Designing a minibinder against a Leucobacter DinB family protein

The target was a DinB family protein from Leucobacter, or possibly one domain of it. The binder was a 74-residue miniprotein with three helices.

Target sequence: MTENLPKYGEPTDWHTVDSVRTPSEPGEPAPWEDAEHIPTASLNDVLNVAREQVLEFAPALPPELVEAGKCPASYRVAHLMQARNLWNATEPDRSAYGDDGFSIPARPLDWIVRQMLRPKTPIPVAL

Starting binder sequence: DDDDDASSELARMAAYFVRIFLEYYGPYILAMPDDEEAVEFFRQQIKQYFSEREQERNIKLFRRILRRERRRAQ

The predicted pose of the binder on its target:
């Protein structure tokens, strides 16, 4: 029996370009309001990099979640927060003259993101 | 109160963030001379993660939890 069920809470999805721009519930604001101003390809790239960073650091997911393409709510929150961190580190003025491709800075997992994924004490799911 | 829209993804994200922030910075924050200094420190830390509307929600939650923690520390 795994002890991780309370830590995982309800299984959910990783963030996507659409999910960060779209309210998860009717009448709520989008999870990342400024994401509409990020080019879609760049947004997808930071979300992909952030997800890989989360997976690399976090405890391995149970096989049933991996097979379903699902993650715990804490991983979903960590995913979004790290994506925002990566984007904010790209450039101060956003008018970067660059090559053809968007360049994501080599920024490690943020300290708060690390604490969400490996907390000192289990974070209660319900508040 | 918290139950008003507790099921929203943004409310859950704020709760995770504030909890962890206080677990990490709690002793430092509780030693500050007044709540407004603590709030300003918190505000500077959350700017990179949250929109201005989200920041206000996080700050309201932070104030509530901070005052509860100050009472418990007494």
């Amino acid at each position: 029996m795994t002890e991780n069920l309370p830590k995982y809470g309800e299984p959910t999805d990783w963030h996507t370009v659409d999910s960060v721009r779209t309210p998860s519930e009717p009448g709520e604001p989008a999870p990342w309001e400024d994401a509409e101003h990020i080019p879609t390809a760049s947004l997808n790239d930071v979300l992909n990099v952030a997800r890989e960073q989360v997976l690399e650091f976090a405890p391995a997911l149970p096989p049933e979640l991996v097979e379903a393409g699902k993650c715990p709510a804490s991983y979903r929150v960590a995913h979004l927060m790290q994506a925002r961190n990566l984007w904010n580190a790209t450039e101060p003025d956003r008018s970067a003259y660059g090559d053809d491709g968007f360049s994501i800075p080599a920024r490690p997992l943020d300290w708060i993101v690390r604490q969400m994924l490996r907390p000192k004490t289990p974070i209660p799911v319900a508040l | 109160d918290d139950d008003d829209d507790a099921s929203s993804e943004l409310a859950r994200m704020a709760a995770y963030f504030v909890r962890i922030f206080l677990e990490y910075y709690g002793p430092y924050i509780l030693a500050m001379p007044d709540d407004e200094e603590a709030v300003e420190f918190f505000r500077q830390q959350i700017k990179q993660y949250f929109s201005e509307r989200e920041q206000e929600r996080n700050i309201k939650l932070f104030r509530r939890i901070l005052r509860r923690e100050r009472r418990r520390a007494q």

The site centered on helical surfaces bearing target V77, M81, W111, I112 and M116. Charged residues, including target E33, R76 and R84, bordered this nonpolar patch, as did proline-rich loops around target P31 and P119. The binder's first helix lay across it.

All structures and binding changes here were computational predictions, not experimental observations. Each design was made from, and compared with, the best one so far, called the parent sequence. Residues belong to the binder unless marked as the target's.

1. The substitutions S8T, E9D, Y49M and E69S had a positive predicted effect. S8 had touched target E28, and T8, with its extra methyl group, also reached target S24 and E25. The shorter D9 kept the salt bridge to target R76 and traded hydrogen bonding with target H15 for bonding with target S24. M49 lost the tyrosine's contacts with target M81 and D110, while position 69 stayed off the interface. A closer fit around target S24 may have outweighed the losses. This became the parent sequence.

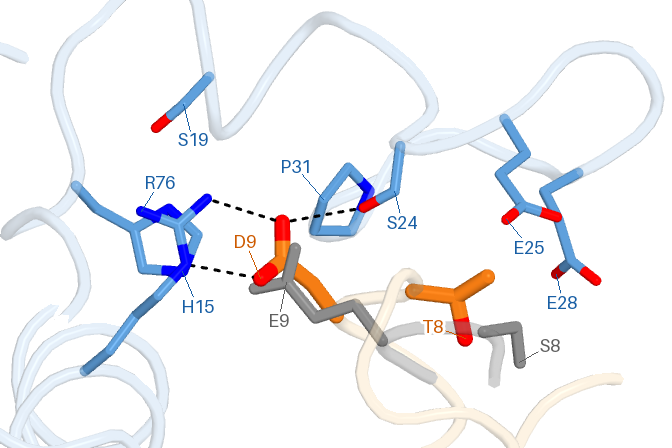
E9D and S8T near target H15, S24, E28 and R76, with old side chains gray, new ones orange and target residues blue. The close-ups each come from a single predicted structure, whose polar contacts are dashed; the discussion ignores those that don't recur across predictions.

2. With D3E, L10I, E23R and R53K, the design was predicted to bind far more weakly. No reliable complex emerged, leaving only the parent's contacts to interpret. There, L10 had rested on target P29 and P31, E23 had hydrogen-bonded to target T121, and R53 had paired with target E33. Isoleucine branches nearer the backbone than leucine and may have fitted the prolines poorly.

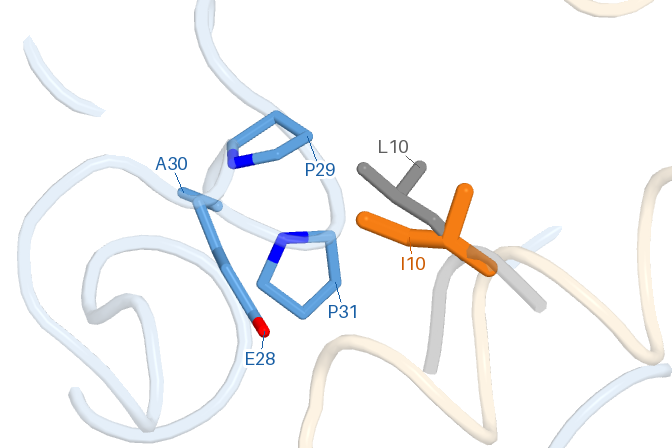
L10I beside target P29, A30 and P31.

3. D3N, Y16V, E23M and Y25R were computed to be strongly unfavorable, and the binder's placement became uncertain. Y16 had covered target S74, V77 and M116, a span too wide for valine. Y25 had lain against target W111, where arginine would replace an aromatic ring with a charge. Either loss could have mattered.

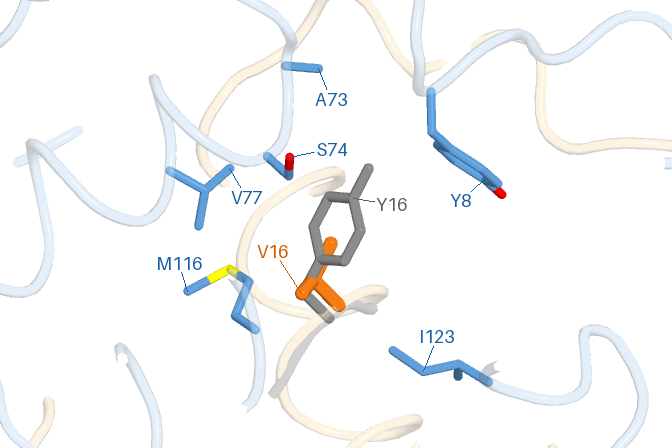
Y16V near target S74, V77 and M116.

4. The predicted effect of T8Y, R12M, Y16V and R57K was strongly negative, with no dependable binding geometry. Removing R12 should have eased repulsion from target R76, but the design also lost the Y16 ring and put a bulky one where T8 had met target S24, E25 and E28. The recurrence of Y16V made it a suspect without isolating it.

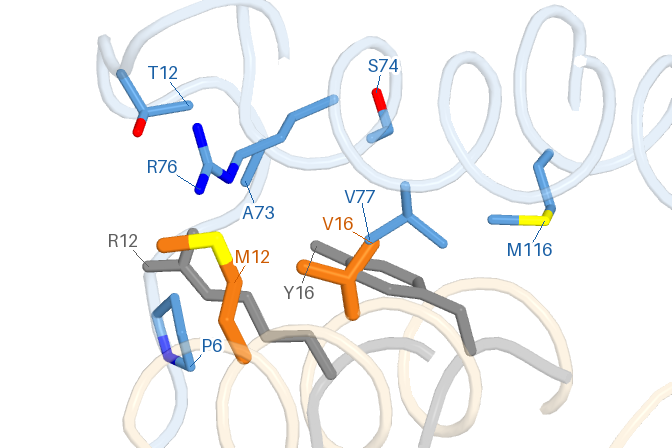
R12M and Y16V near target A73, R76, V77 and M116.

5. The design carrying F17V, E23R, Y25F and Q55T was predicted to bind more tightly. V17 kept phenylalanine's contacts with target M81 and I112, and F25 stayed on target W111 without a hydroxyl. R23 exchanged the hydrogen bond to target T121 for one to the backbone of target P119, while T55 made no lasting contact. Y24 also gained packing with target Q115, and F50 with target M81, perhaps because a smaller residue 17 let the surfaces settle together. All four substitutions were carried forward, including E23R, which had been part of design 2.

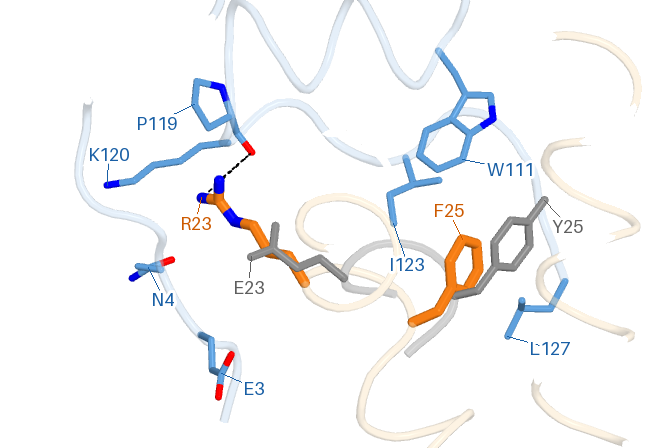
E23R and Y25F near target W111, P119 and K120.

6. I20L, Y24I, F41W and F50Y gave a large negative predicted effect and no credible complex. I20 had sat against target I112, Q115 and M116, and Y24 had hydrogen-bonded to target Q115, which an isoleucine side chain cannot do. F50Y added a polar group to a ring that had touched nonpolar target M81. F41 had been off the interface, so its replacement might have affected the fold.

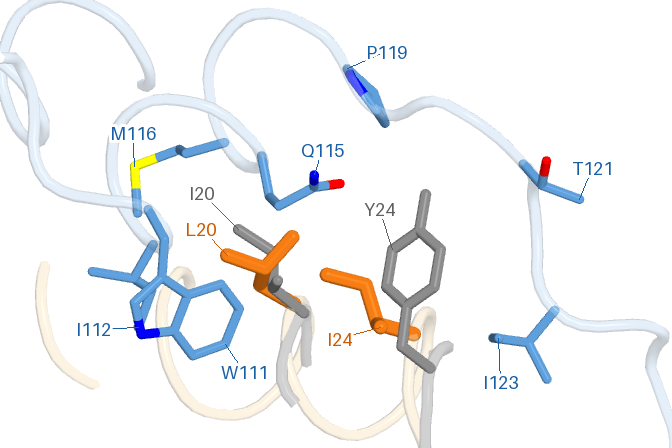
Y24I and I20L near target I112, Q115 and M116.

7. Combining L10M, Y24F, F25L and R53S was computed to be highly unfavorable, and the binder could not be placed reliably. Modest as they looked, these substitutions removed the hydroxyl that could bond to target Q115, the ring on target W111 and the charge facing target E33. They also altered the side chain on target P29 and P31. Several small losses may have added up.

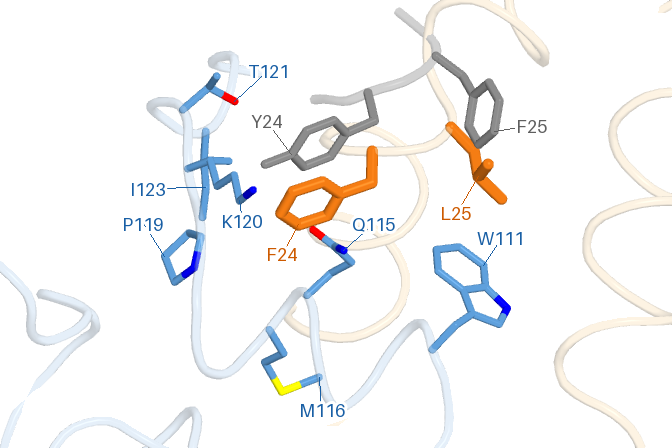
Y24F and F25L near target W111 and Q115.

8. After I20T, M49I and E54K, predicted binding was much weaker, with no well-defined arrangement. E54 had formed a salt bridge with target R84, so lysine would turn attraction into repulsion. M49 had by now settled against target I112, which a shorter, branched residue might not reach. The contribution of I20T could not be separated from these.

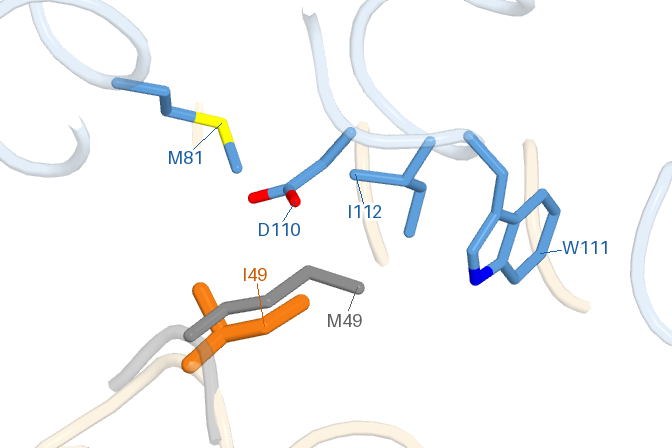
M49I laid onto the parent's pose, near target D110 and I112.

9. M13T, Y16T and V17R were predicted to weaken binding greatly and yielded no trustworthy complex. M13 had contacted target V77, L80 and M81, and Y16 had both packed on the target and hydrogen-bonded to the backbone of target S74. Threonines would probably leave gaps there, while R17 would push a charge between nonpolar target M81 and I112.

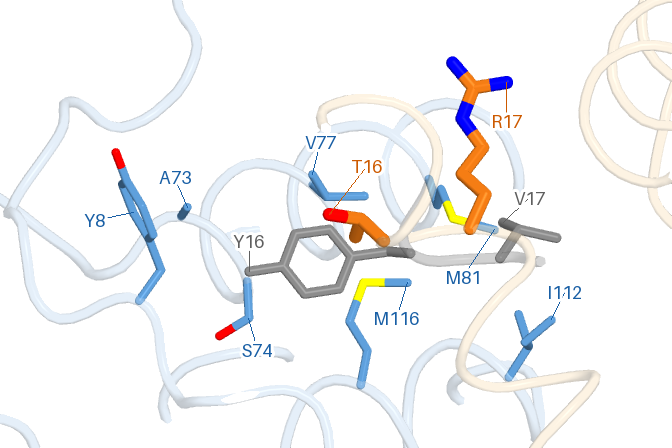
Y16T and V17R laid onto the parent's pose, near target V77, M81 and I112.

10. For T8R, L10I, M13Y and Y16F, the computed result was very unfavorable, and the binding mode was unresolved. F16 retained a ring but lacked the hydroxyl to bond with target S74. A rigid tyrosine at 13 may have crowded target V77, L80 and M81 where flexible methionine had fitted. Greasy character alone was apparently not enough, although T8R and L10I confounded that reading.

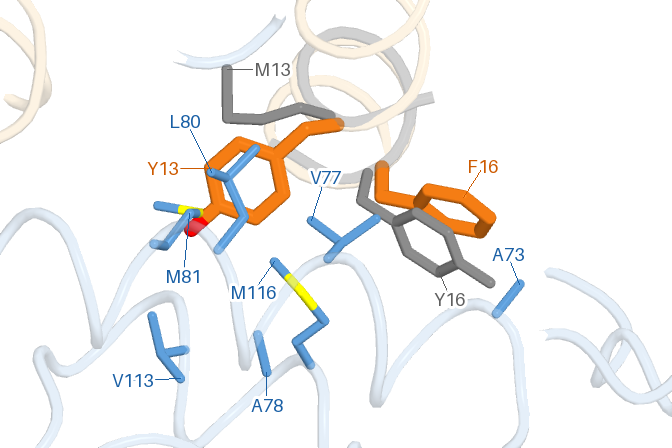
Y16F and M13Y laid onto the parent's pose, near target V77, L80 and M81.

11. V17W, Y24F, M49F and F50Q had a strongly negative predicted effect, leaving no convincing complex. V17, M49 and F50 had together covered target M81 and I112. Two larger rings could have overfilled that space, while glutamine made its edge polar. Y24F again removed a hydrogen-bonding partner for target Q115.

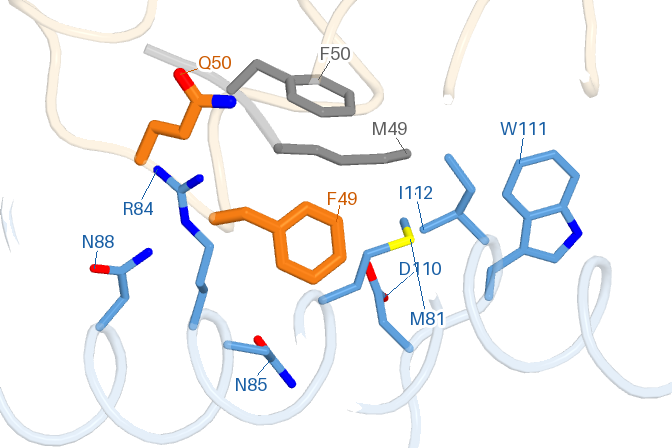
M49F and F50Q near target M81, R84 and I112.

12. S7K, R19L and I20T were computed to be favorable. T20 preserved isoleucine's contacts with target I112, Q115 and M116. L19 only grazed target P6, and K7 lost serine's faint contact with target E25. These small shifts did not explain the gain, but they showed that threonine was acceptable at 20, turning suspicion in design 8 toward M49I and E54K. This became the new parent sequence.

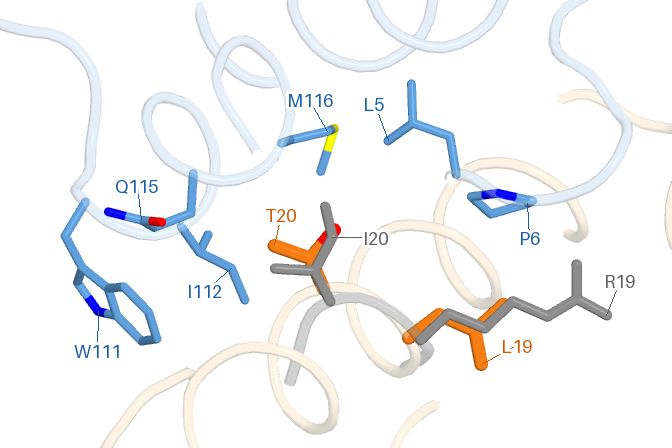
I20T and R19L near target P6, I112, Q115 and M116.

13. With A15K, R23E, F25Y and R53E, predicted binding was essentially unchanged. R23 had packed on target P119 and P124, whereas E23 only brushed that region. Y25 kept the contact with target W111, and K15 made no lasting one. E53 replaced a salt bridge with a like charge beside target E33, suggesting that this pair was dispensable or that new contacts, such as I65 with target L127, compensated. The parent sequence was kept.

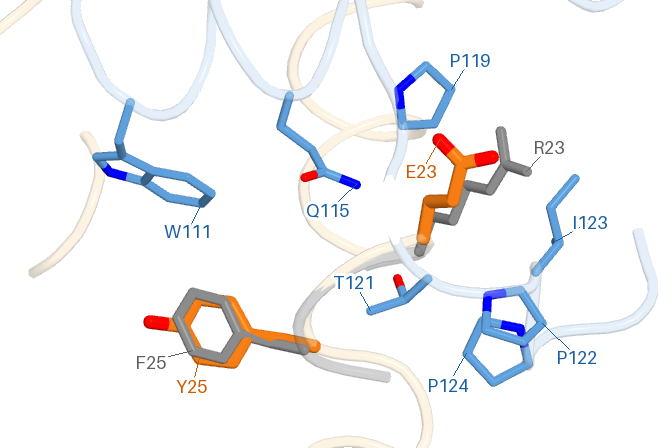
R23E and F25Y near target W111, P119 and P124.

14. The R23L, Y24W and R53S design was predicted to bind more weakly. The binder shifted, and L23 met target I123 instead of the prolines. W24 retained target W111 and Q115 but exchanged target I123 for K120, while S53 hydrogen-bonded to target E33. Since positions 23 and 53 had just tolerated charge reversals, the bulky tryptophan was a plausible cause.

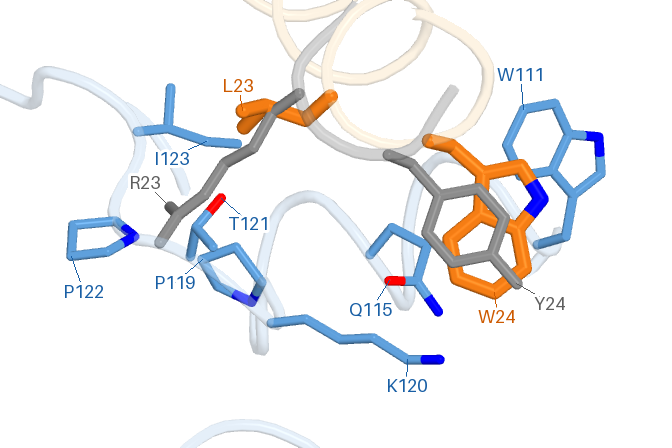
Y24W and R23L near target W111, Q115, K120 and I123.

15. M13Q, L22F, I46M and R57Y produced a large negative predicted effect. Glutamine, similar to methionine in length but polar, kept target V77 and lost target L80 and M81. Nearby, D9 lost its packing on target H15 and L10 on target P31. The other substituted positions had little or no target contact, so poorer nonpolar packing at 13 was the likeliest explanation.

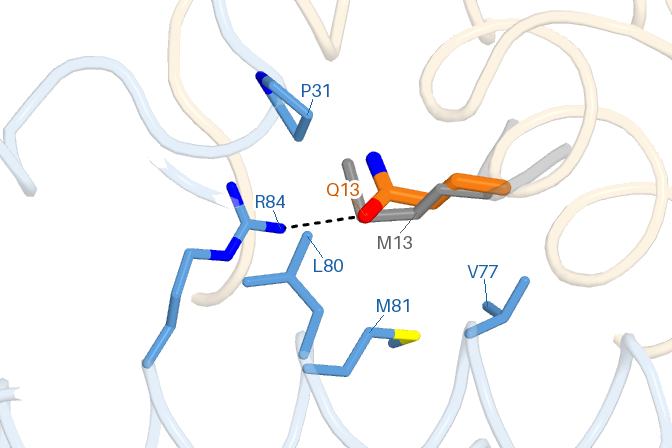
M13Q beside target V77, L80 and M81.

16. V17W, T20G and R23Y were predicted to bind far more weakly, with no reliable placement. Tryptophan may again have been too large between target M81 and I112. Glycine removed the side chain that had met target I112, Q115 and M116, and it also tends to destabilize helices.

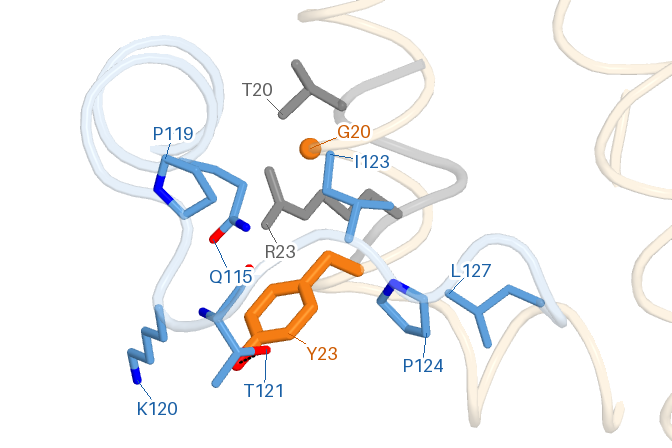
R23Y and T20G near target Q115, P119 and P124.

17. The set L10E, V17A, L22Q and F50I was computed to be strongly unfavorable and gave no settled complex. E10 put a charge where leucine had covered target P29 and P31. A17 and I50 both shrank side chains that had touched target M81, probably leaving it poorly covered.

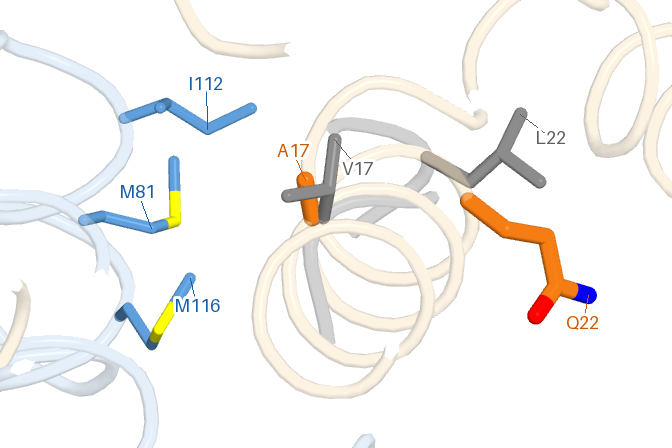
V17A and L22Q laid onto the parent's pose, near target M81, I112 and M116.

18. The predicted effect of T8D, T20V, R23Q and Y24W was negative. D8 kept target S24 but lost target E25 and E28, consistent with repulsion between acids. V20 added target I123, Q23 hydrogen-bonded to target K120 and T121, and W24 bonded to target Q115. Yet the binder shifted, as it had with W24 in design 14, so the extra bonds may have come with a poorer overall fit.

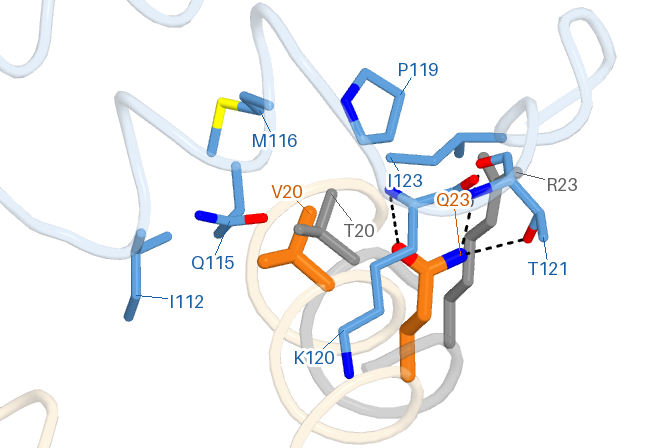
T20V and R23Q near target I112, K120, T121 and I123.

19. With V17T, I46V and E54N, the design was predicted to bind much more weakly, and its position was uncertain. Threonine resembles valine in shape but would bring a hydroxyl against target M81 and I112. N54 could not preserve the salt bridge with target R84, and I46 had made no lasting target contact. Either polar substitution might have been responsible.

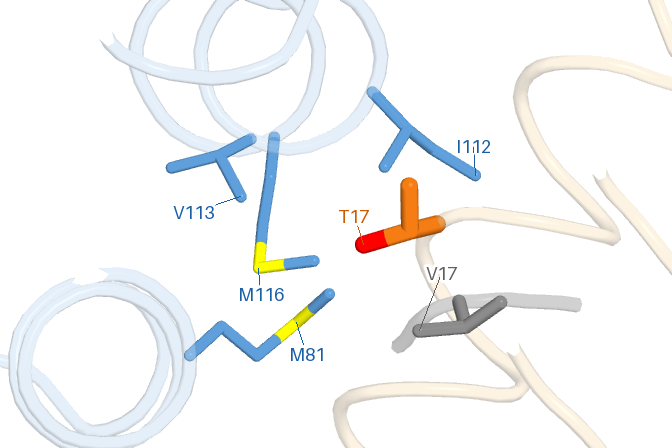
V17T laid onto the parent's pose, near target M81 and I112.

Design 12 was the best overall, combining the substitutions of designs 1, 5 and 12. It was predicted to bind far more tightly than the starting binder, with a confidently modelled interface.

Final binder sequence: DDDDDAKTDLARMAAYVVLTFLRYFGPYILAMPDDEEAVEFFRQQIKQMFSERETERNIKLFRRILRRSRRRAQ

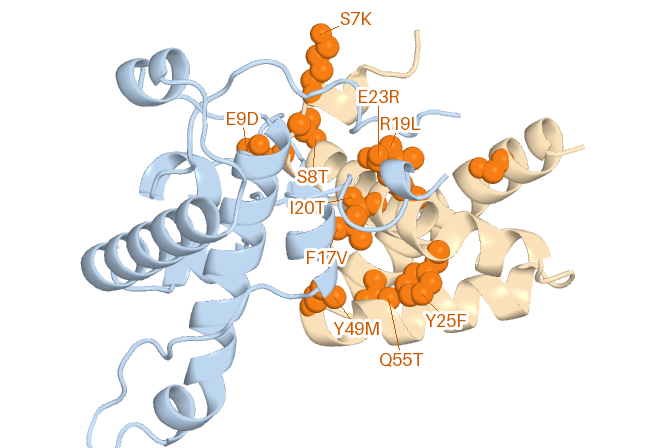
The final complex, with the target pale blue, the binder pale orange and side chains that differ from the start as orange spheres.

The predictions favored a closely fitted, largely nonpolar face on the first helix, although no substitution was tested alone. L10 covered target P29 and P31, M13 covered target V77, L80 and M81, and Y16 spanned target A73, S74, V77 and M116. Every design that replaced one of these three fared much worse. Against target M81 and I112, position 17 was best served by valine, with the original phenylalanine also accommodated, and M49 and F50 completed the patch. Position 20 accepted threonine or isoleucine. Around target W111 and Q115, the predictions favored tyrosine at 24 and either phenylalanine or tyrosine at 25.

At the rim, they favored T8 near target S24, and acids at 9 and 54 to pair with target R76 and R84. Positions 23 and 53 tolerated either charge. The predictions argued against polar residues at 10, 13 or 17, tryptophan at 17 or 24, and loss of the tyrosine at 16 or the acid at 54.